# Tuning a minibinder for Saci_1285, side chain by side chain

The starting design is a 63-residue, three-helix minibinder that rests one loop and parts of its helices against Saci_1285, a UPF0201 protein from *Sulfolobus acidocaldarius*.

Target sequence: MTRVIVEAVVKPSEDKDKVINAIRNFFDFDKIREEEHGMEKLLIAESNSLTSLLKLHRLLREQRILDAARKYLMKSIVGSRITFMLNKQVAAIGKLSFIDKEHESPLGPIKVTIDYKDPVIVVDWLTPKTAKGVPLWENAIPPEE

Starting design: MTLEEIRKEPREVRLKYFSKQLDKNRKKGYADFKSKEEEERIAREGFEEYFGTDEELRRFLRQ

Predicted structure:
Amino acid sequence: MTRVIVEAVVKPSEDKDKVINAIRNFFDFDKIREEEHGMEKLLIAESNSLTSLLKLHRLLREQRILDAARKYLMKSIVGSRITFMLNKQVAAIGKLSFIDKEHESPLGPIKVTIDYKDPVIVVDWLTPKTAKGVPLWENAIPPEE
Amino acid sequence: MTLEEIRKEPREVRLKYFSKQLDKNRKKGYADFKSKEEEERIAREGFEEYFGTDEELRRFLRQ
């Protein structure tokens, strides 16, 4: 079953609506909920459709980061699941930065989980192979499960 | 260096640390910024928000 989940912590000093906007800059979620975790909140945004990631698809090309993103996403696959982390502050200004470690995003990362039966097809859609940073071809959005 | 350790440092050291993290990730190809000035601005706003006062922390996210 196709599922996209995006999680981000809201530190006590942060504006929740601005963290929601940082997520929405790349992810068109269908619903969002909160969990209280002590003095901070965890935002959990989700969608059952890969169309929720069309902004991410566009940003990956505009910023010309396809080569590194592809390597990152391919390494992240475990079973039917793709996971990655983004710098929350960079997302807040409408840009992407992948990160390897949570501390690279000072207010905590944005964590993305994509479940799809054949995750390689999703990676090929988001980050096709390139020549000189330009996609050799574009793949259709993977069929919904 | 941990985030708790860097938080105790003077402002200039904290800004340099965050700028270094952004630059490191740009060099990996994880990000692409239009200019060095933009990268430094993002670093300043991000780390000041995280390592500064609560008011400073919120300023980064207003954009």

The busiest binder residue is Tyr30, in the loop between helices 2 and 3. It nestles among the target's Ala68, Tyr72, Phe98, Ile99 and Asp100, pairs its backbone with that of Phe98, and hydrogen-bonds to Asp100.

From helix 2, the binder's Phe18 lies on target Pro106, its Asn25 hydrogen-bonds to target Glu104, and its Lys28 forms a salt bridge with target Asp100. From helix 3, the binder's Glu38, Ile42 and Tyr50 meet the target's Lys95, Ile93 and Leu107, respectively.

All structures and binding effects here come from computation, not measurement.

## Round 1: A31I

Is binding lost with A31I? No, predicted binding improves, and this variant becomes the running best.

In the binder's loop, Ala31 touches only target Ser97. Isoleucine also reaches target Lys95, while binder Asp32 gains a backbone hydrogen bond to that lysine and binder Leu22 and Ile42 settle against target Val90. The larger, branched side chain probably fills space that a methyl group leaves empty.

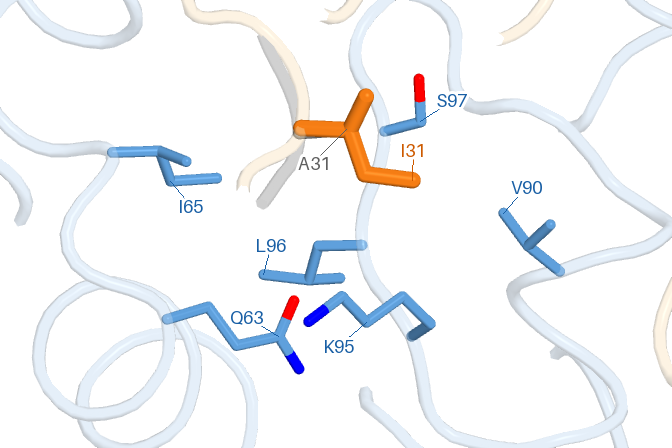
A31I, with the old side chain in gray, the new one in orange, and target residues including Val90, Lys95 and Ser97 in blue. In every panel, a dashed line is a polar contact in that particular model; the text goes by what most predictions agree on, which may be fewer bonds.

## Round 2: G29L

Would G29L hurt the binder's grip? Yes, the modelled grip is far weaker, so glycine stays.

The binder's Gly29, in the same loop, only grazes target Ile65 and Ala68. With leucine there, the binder cannot be placed reliably. The loop may need a backbone shape that favors glycine, or there may be no room for leucine.

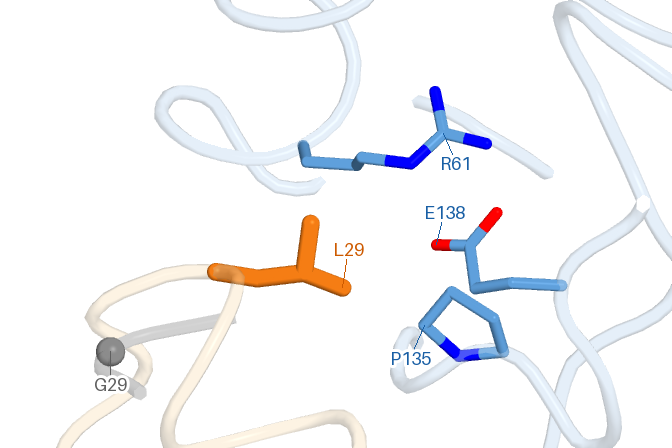
G29L, with the old binder overlaid on the new pose, near target Arg61, Pro135 and Glu138.

## Round 3: E4Y

What happens to binding with E4Y? It is expected to stay put, and the mutation is not kept.

Neither glutamate nor tyrosine makes lasting contact with the target from this spot in helix 1. Distant contacts appear, including a salt bridge from binder Glu56 to target Lys18, without evident benefit.

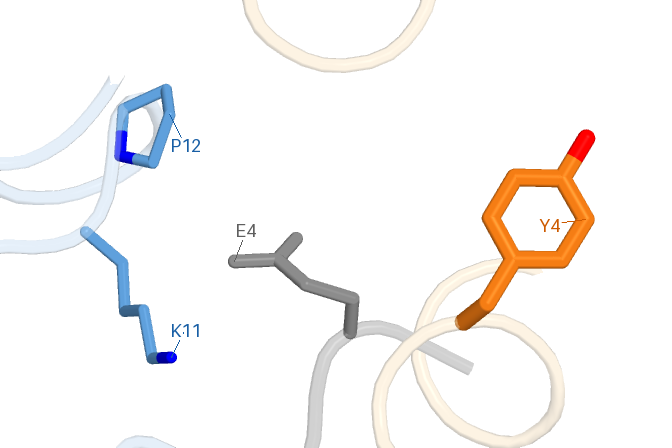
E4Y, shown with target Lys11 and Pro12.

## Round 4: D32S/E49L/Y50L

Does binding survive D32S/E49L/Y50L intact? Yes, it is predicted to be about the same, and the running best stands.

In the binder's loop, Ser32 keeps the backbone hydrogen bond to target Lys95 and adds a bond to the backbone of target Gln63. On helix 3, Leu49 largely gives up glutamate's packing against target Ala92 and Ile93. Binder Leu50 covers the same target residues as tyrosine: Gln89, Pro106 and Leu107. Small gains and losses may cancel.

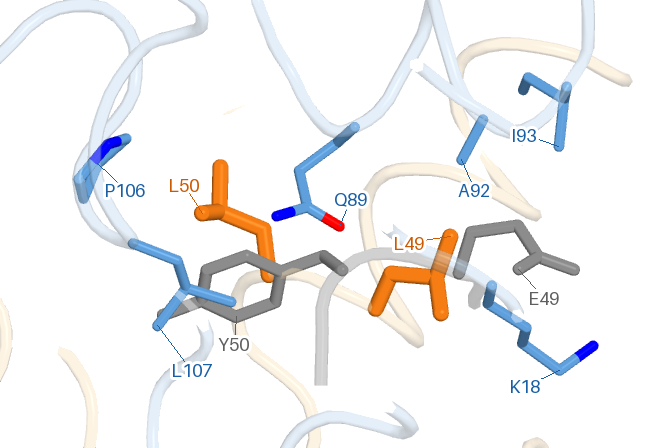
Y50L and E49L beside target Gln89, Ala92, Ile93, Pro106 and Leu107.

## Round 5: N25M

Is binding lost with N25M? No, it is preserved in the model, though with no gain, asparagine stays.

This helix 2 position trades a hydrogen bond to target Glu104 for packing against Ile99 and Glu104. Methionine's flexible, nonpolar chain seems a roughly even exchange for the polar contact.

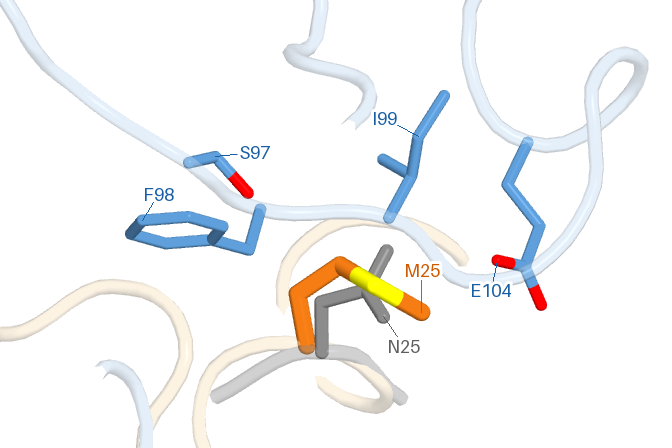
N25M near target Ile99 and Glu104.

## Round 6: E49Y

Would E49Y loosen the binder's hold? No, predicted binding holds steady, and the running best is unchanged.

Binder Glu49 rests on target Ala92 and Ile93, whereas tyrosine lies against Lys18, Gln89 and Ala92. This suggests that a negative charge is not essential at this point on helix 3.

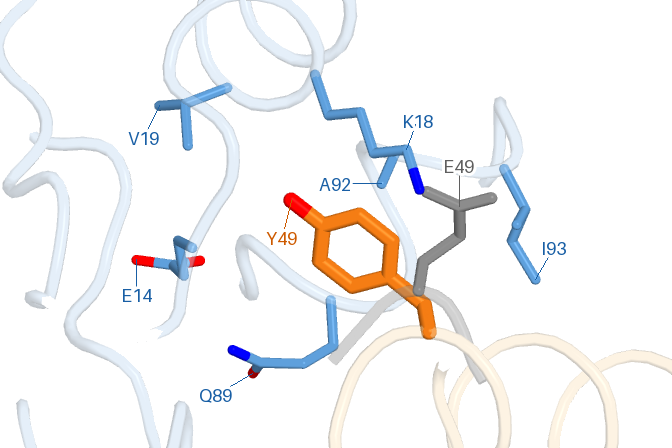
E49Y among target Lys18, Gln89, Ala92 and Ile93.

## Round 7: Y17W/G46L/Y50L

What does Y17W/G46L/Y50L do to binding? Computed binding increases slightly, and all three mutations join the running best.

On binder helix 3, Gly46 hardly reaches the target, but Leu46 packs against target Gln89, Val90 and Ile93 and makes a backbone hydrogen bond to Gln89. Binder Leu50 keeps target Pro106 and Leu107 but lets go of Gln89. On helix 2, Trp17 loses tyrosine's hydrogen bond to the target's His103 backbone and its contact with Pro106.

Covering the nonpolar patch with Leu46 is a plausible benefit, but the three effects cannot be separated.

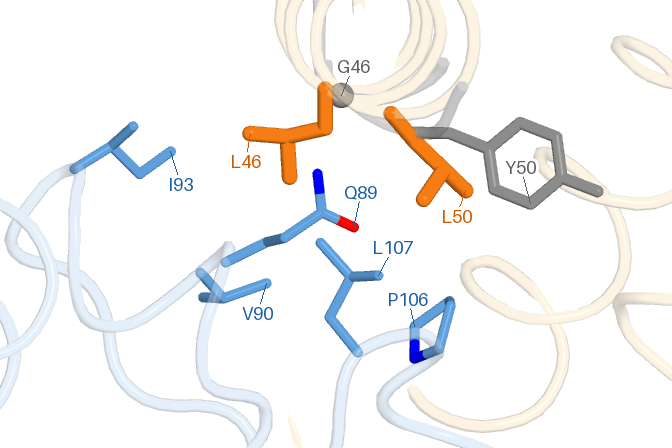
Y50L and G46L, with the old binder overlaid on the new pose, beside target Gln89, Val90, Ile93, Pro106 and Leu107.

## Round 8: L50T

Does binding survive L50T? Yes, and it is predicted to improve, so threonine is carried forward.

Binder position 50 stops leaning on target Pro106 and Leu107 and instead hydrogen-bonds to target Gln89. Binder Glu49 gains a hydrogen bond to the same glutamine. With Leu46 one helical turn away, a small polar side chain may fit better here than a second leucine.

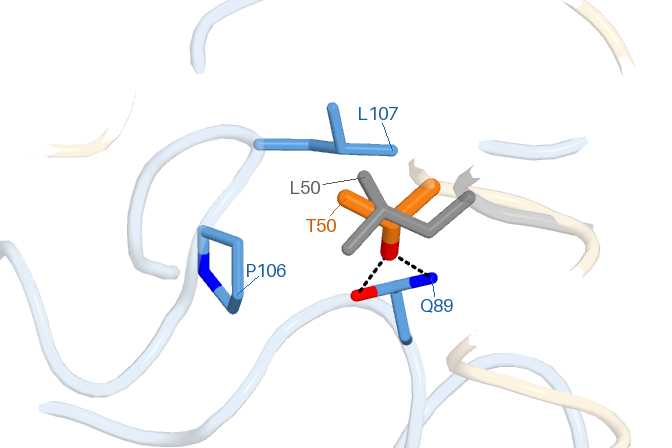
L50T with target Gln89, Pro106 and Leu107.

## Round 9: D32W

Is binding lost with D32W? No, modelled binding is about level, and aspartate remains.

Tryptophan keeps this loop position's contact with target Gln63 and its backbone hydrogen bond to target Lys95, and also touches target Arg64. That bond persists with aspartate, serine and tryptophan, which may explain the position's tolerance.

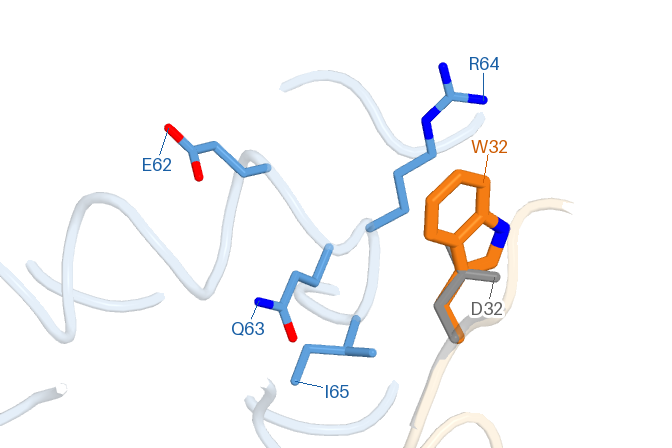
D32W next to target Gln63 and Arg64.

## Round 10: Y30R

Would Y30R hurt the binder's grip? Yes, predicted binding weakens drastically, and the mutation is dropped.

Binder Tyr30 fills the site around target Ala68, Tyr72 and Phe98, and the arginine variant has no dependable docked position. Arginine could in principle pair with target Asp100, but a flexible, charged chain is probably a poor substitute for an aromatic ring here.

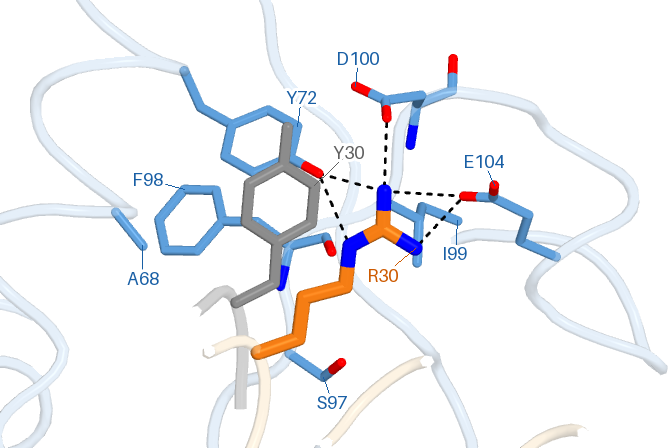
Y30R with target Ala68, Tyr72, Phe98, Ile99 and Asp100.

## Round 11: Y30L

What happens with Y30L? Computed binding falls steeply, so tyrosine stays.

Again the binder's placement is too uncertain to read new contacts. Leucine is nonpolar but lacks tyrosine's flat ring and hydroxyl, so hydrophobicity alone appears insufficient for this site.

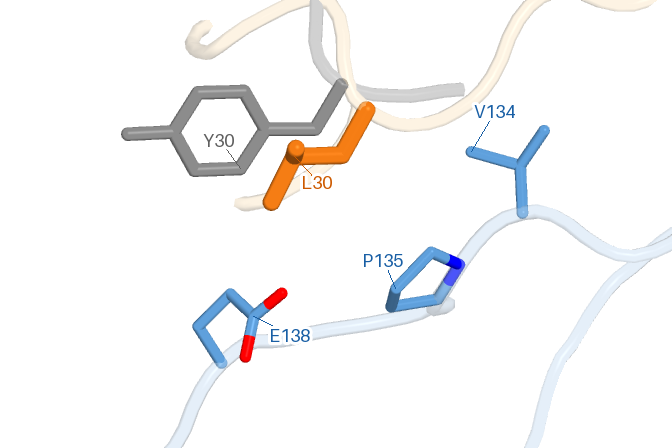
Y30L, with the old binder overlaid on the new pose, near target Val134, Pro135 and Glu138.

## Round 12: W17Y/I31A/T50Y

Does binding come through W17Y/I31A/T50Y intact? No, it is predicted to be far weaker, and the running best stands.

Going in, binder Trp17 now touches target Pro106, binder Ile31 lies on target Val90 and Ser97, and binder Thr50 bonds to target Gln89. Reverting all three leaves G46L as the only change from the start and yields no trustworthy complex. Leu46 thus seems to depend on its company. It might crowd the restored Tyr50, but no single reversion can be blamed.

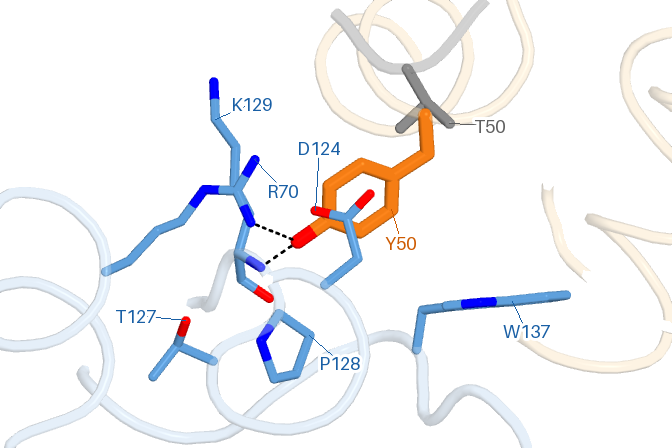
T50Y, with the old binder overlaid on the new pose, near target Arg70, Asp124, Lys129 and Trp137.

## Round 13: I6L

Is binding lost with I6L? No, the prediction is a gain, and Leu6 enters the running best.

Neither side chain at this helix 1 position stays in touch with the target, so direct contacts do not explain the result. Elsewhere, binder Trp17 picks up target Glu104, binder Leu46 loses target Val90, and binder Glu49 comes near the like-charged target Glu14. A subtle repacking of the helices is one possibility.

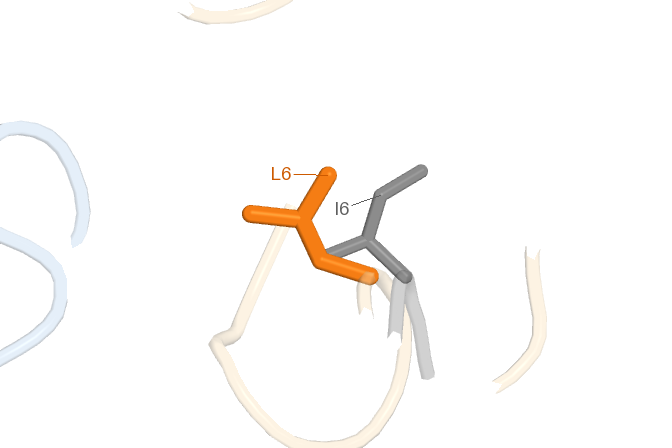
I6L, with no target residue close enough to draw.

## Round 14: W17Y

Would W17Y weaken the binder's hold? Yes, modelled binding declines, and tryptophan is retained.

Binder Trp17 spans target Glu104 and Pro106, while tyrosine merely brushes His103. The broader double ring probably reaches a surface that tyrosine misses in this design.

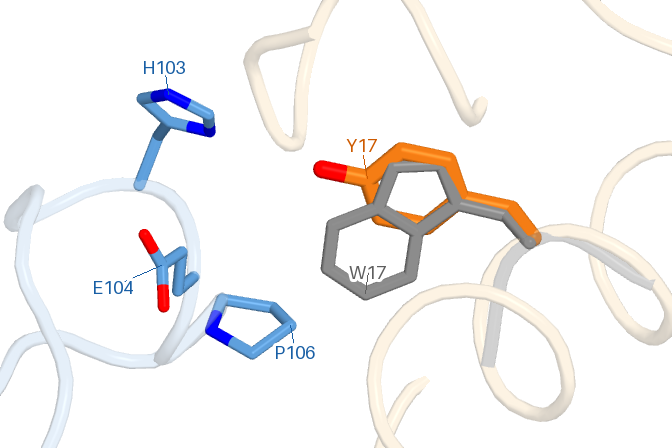
W17Y beside target His103, Glu104 and Pro106.

## Round 15: W17R

What happens to binding with W17R? It is expected to decrease, so the running best is unchanged.

Arginine gives up tryptophan's packing and finds no stable partner, even with the target's acidic Glu104 nearby. Binder Leu46 also loses its backbone hydrogen bond to target Gln89. A broad ring seems more useful at position 17 than a complementary charge.

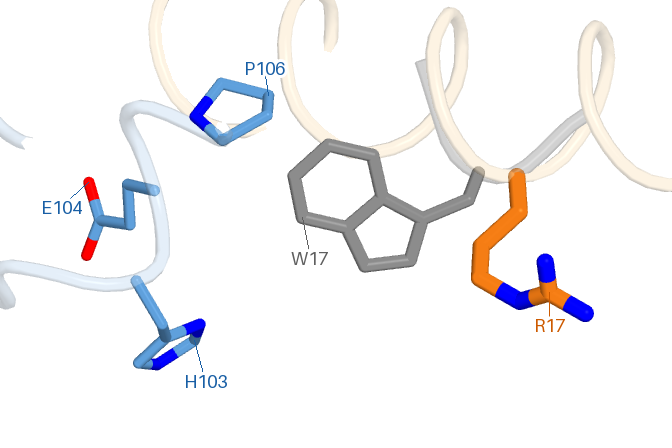
W17R beside target His103, Glu104 and Pro106.

## Round 16: W17F/D32S/L46A

Does binding survive W17F/D32S/L46A intact? No, predicted binding drops sharply, and none of the three is kept.

Binder Phe17 only skims target His103, leaving Glu104 and Pro106. Binder Ala46 touches target Gln89, Val90 and Ile93 but lacks the backbone hydrogen bond to Gln89, and binder Glu49 loses its bond there too. Binder Ser32 makes the same bonds as in round 4. Positions 17 and 46 are the likelier causes, though neither is isolated here.

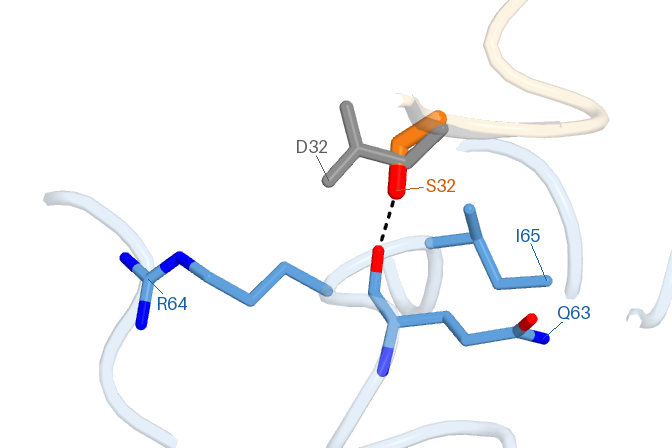
D32S with target Gln63, Arg64 and Ile65.

## The final design

The best design overall comes from round 13 and carries I6L/Y17W/A31I/G46L/Y50T. It is predicted to bind far better than the start, with a confidently modelled interface.

Final sequence: MTLEELRKEPREVRLKWFSKQLDKNRKKGYIDFKSKEEEERIARELFEETFGTDEELRRFLRQ

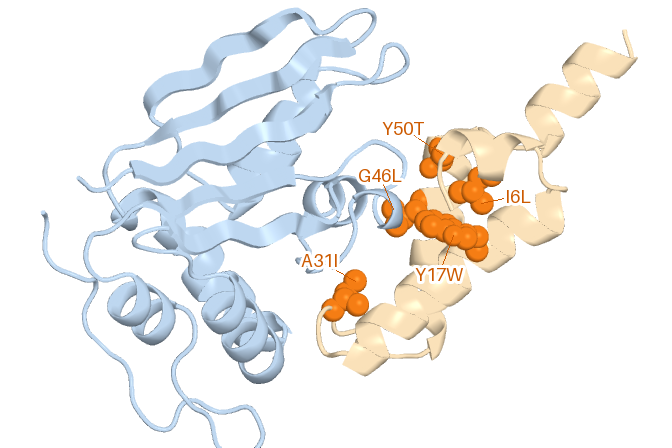
The final complex, with the target in pale blue, the binder in pale orange and the side chains that differ from the start as orange spheres.

## What this target wants

The predictions favor a binder loop with tyrosine at position 30, set among target Ala68, Tyr72 and Phe98 and hydrogen-bonded to Asp100. They favor glycine just before it and isoleucine just after, against target Val90, Lys95 and Ser97.

On the binder's helices, they prefer tryptophan at 17, over target Glu104 and Pro106, and a small hydrogen-bonding threonine at 50, facing target Gln89. Binder Leu46 also engages that glutamine, though it is only ever changed alongside other positions. Leucine at binder position 6 helps for unclear reasons, while positions 4, 25, 32 and 49 tolerate the substitutions tried.

The predictions argue against leucine at binder position 29, arginine or leucine at 30, and a smaller ring or arginine at 17. At both aromatic positions, a nearby acidic target residue is not reason enough to trade a well-fitted ring for a positive charge.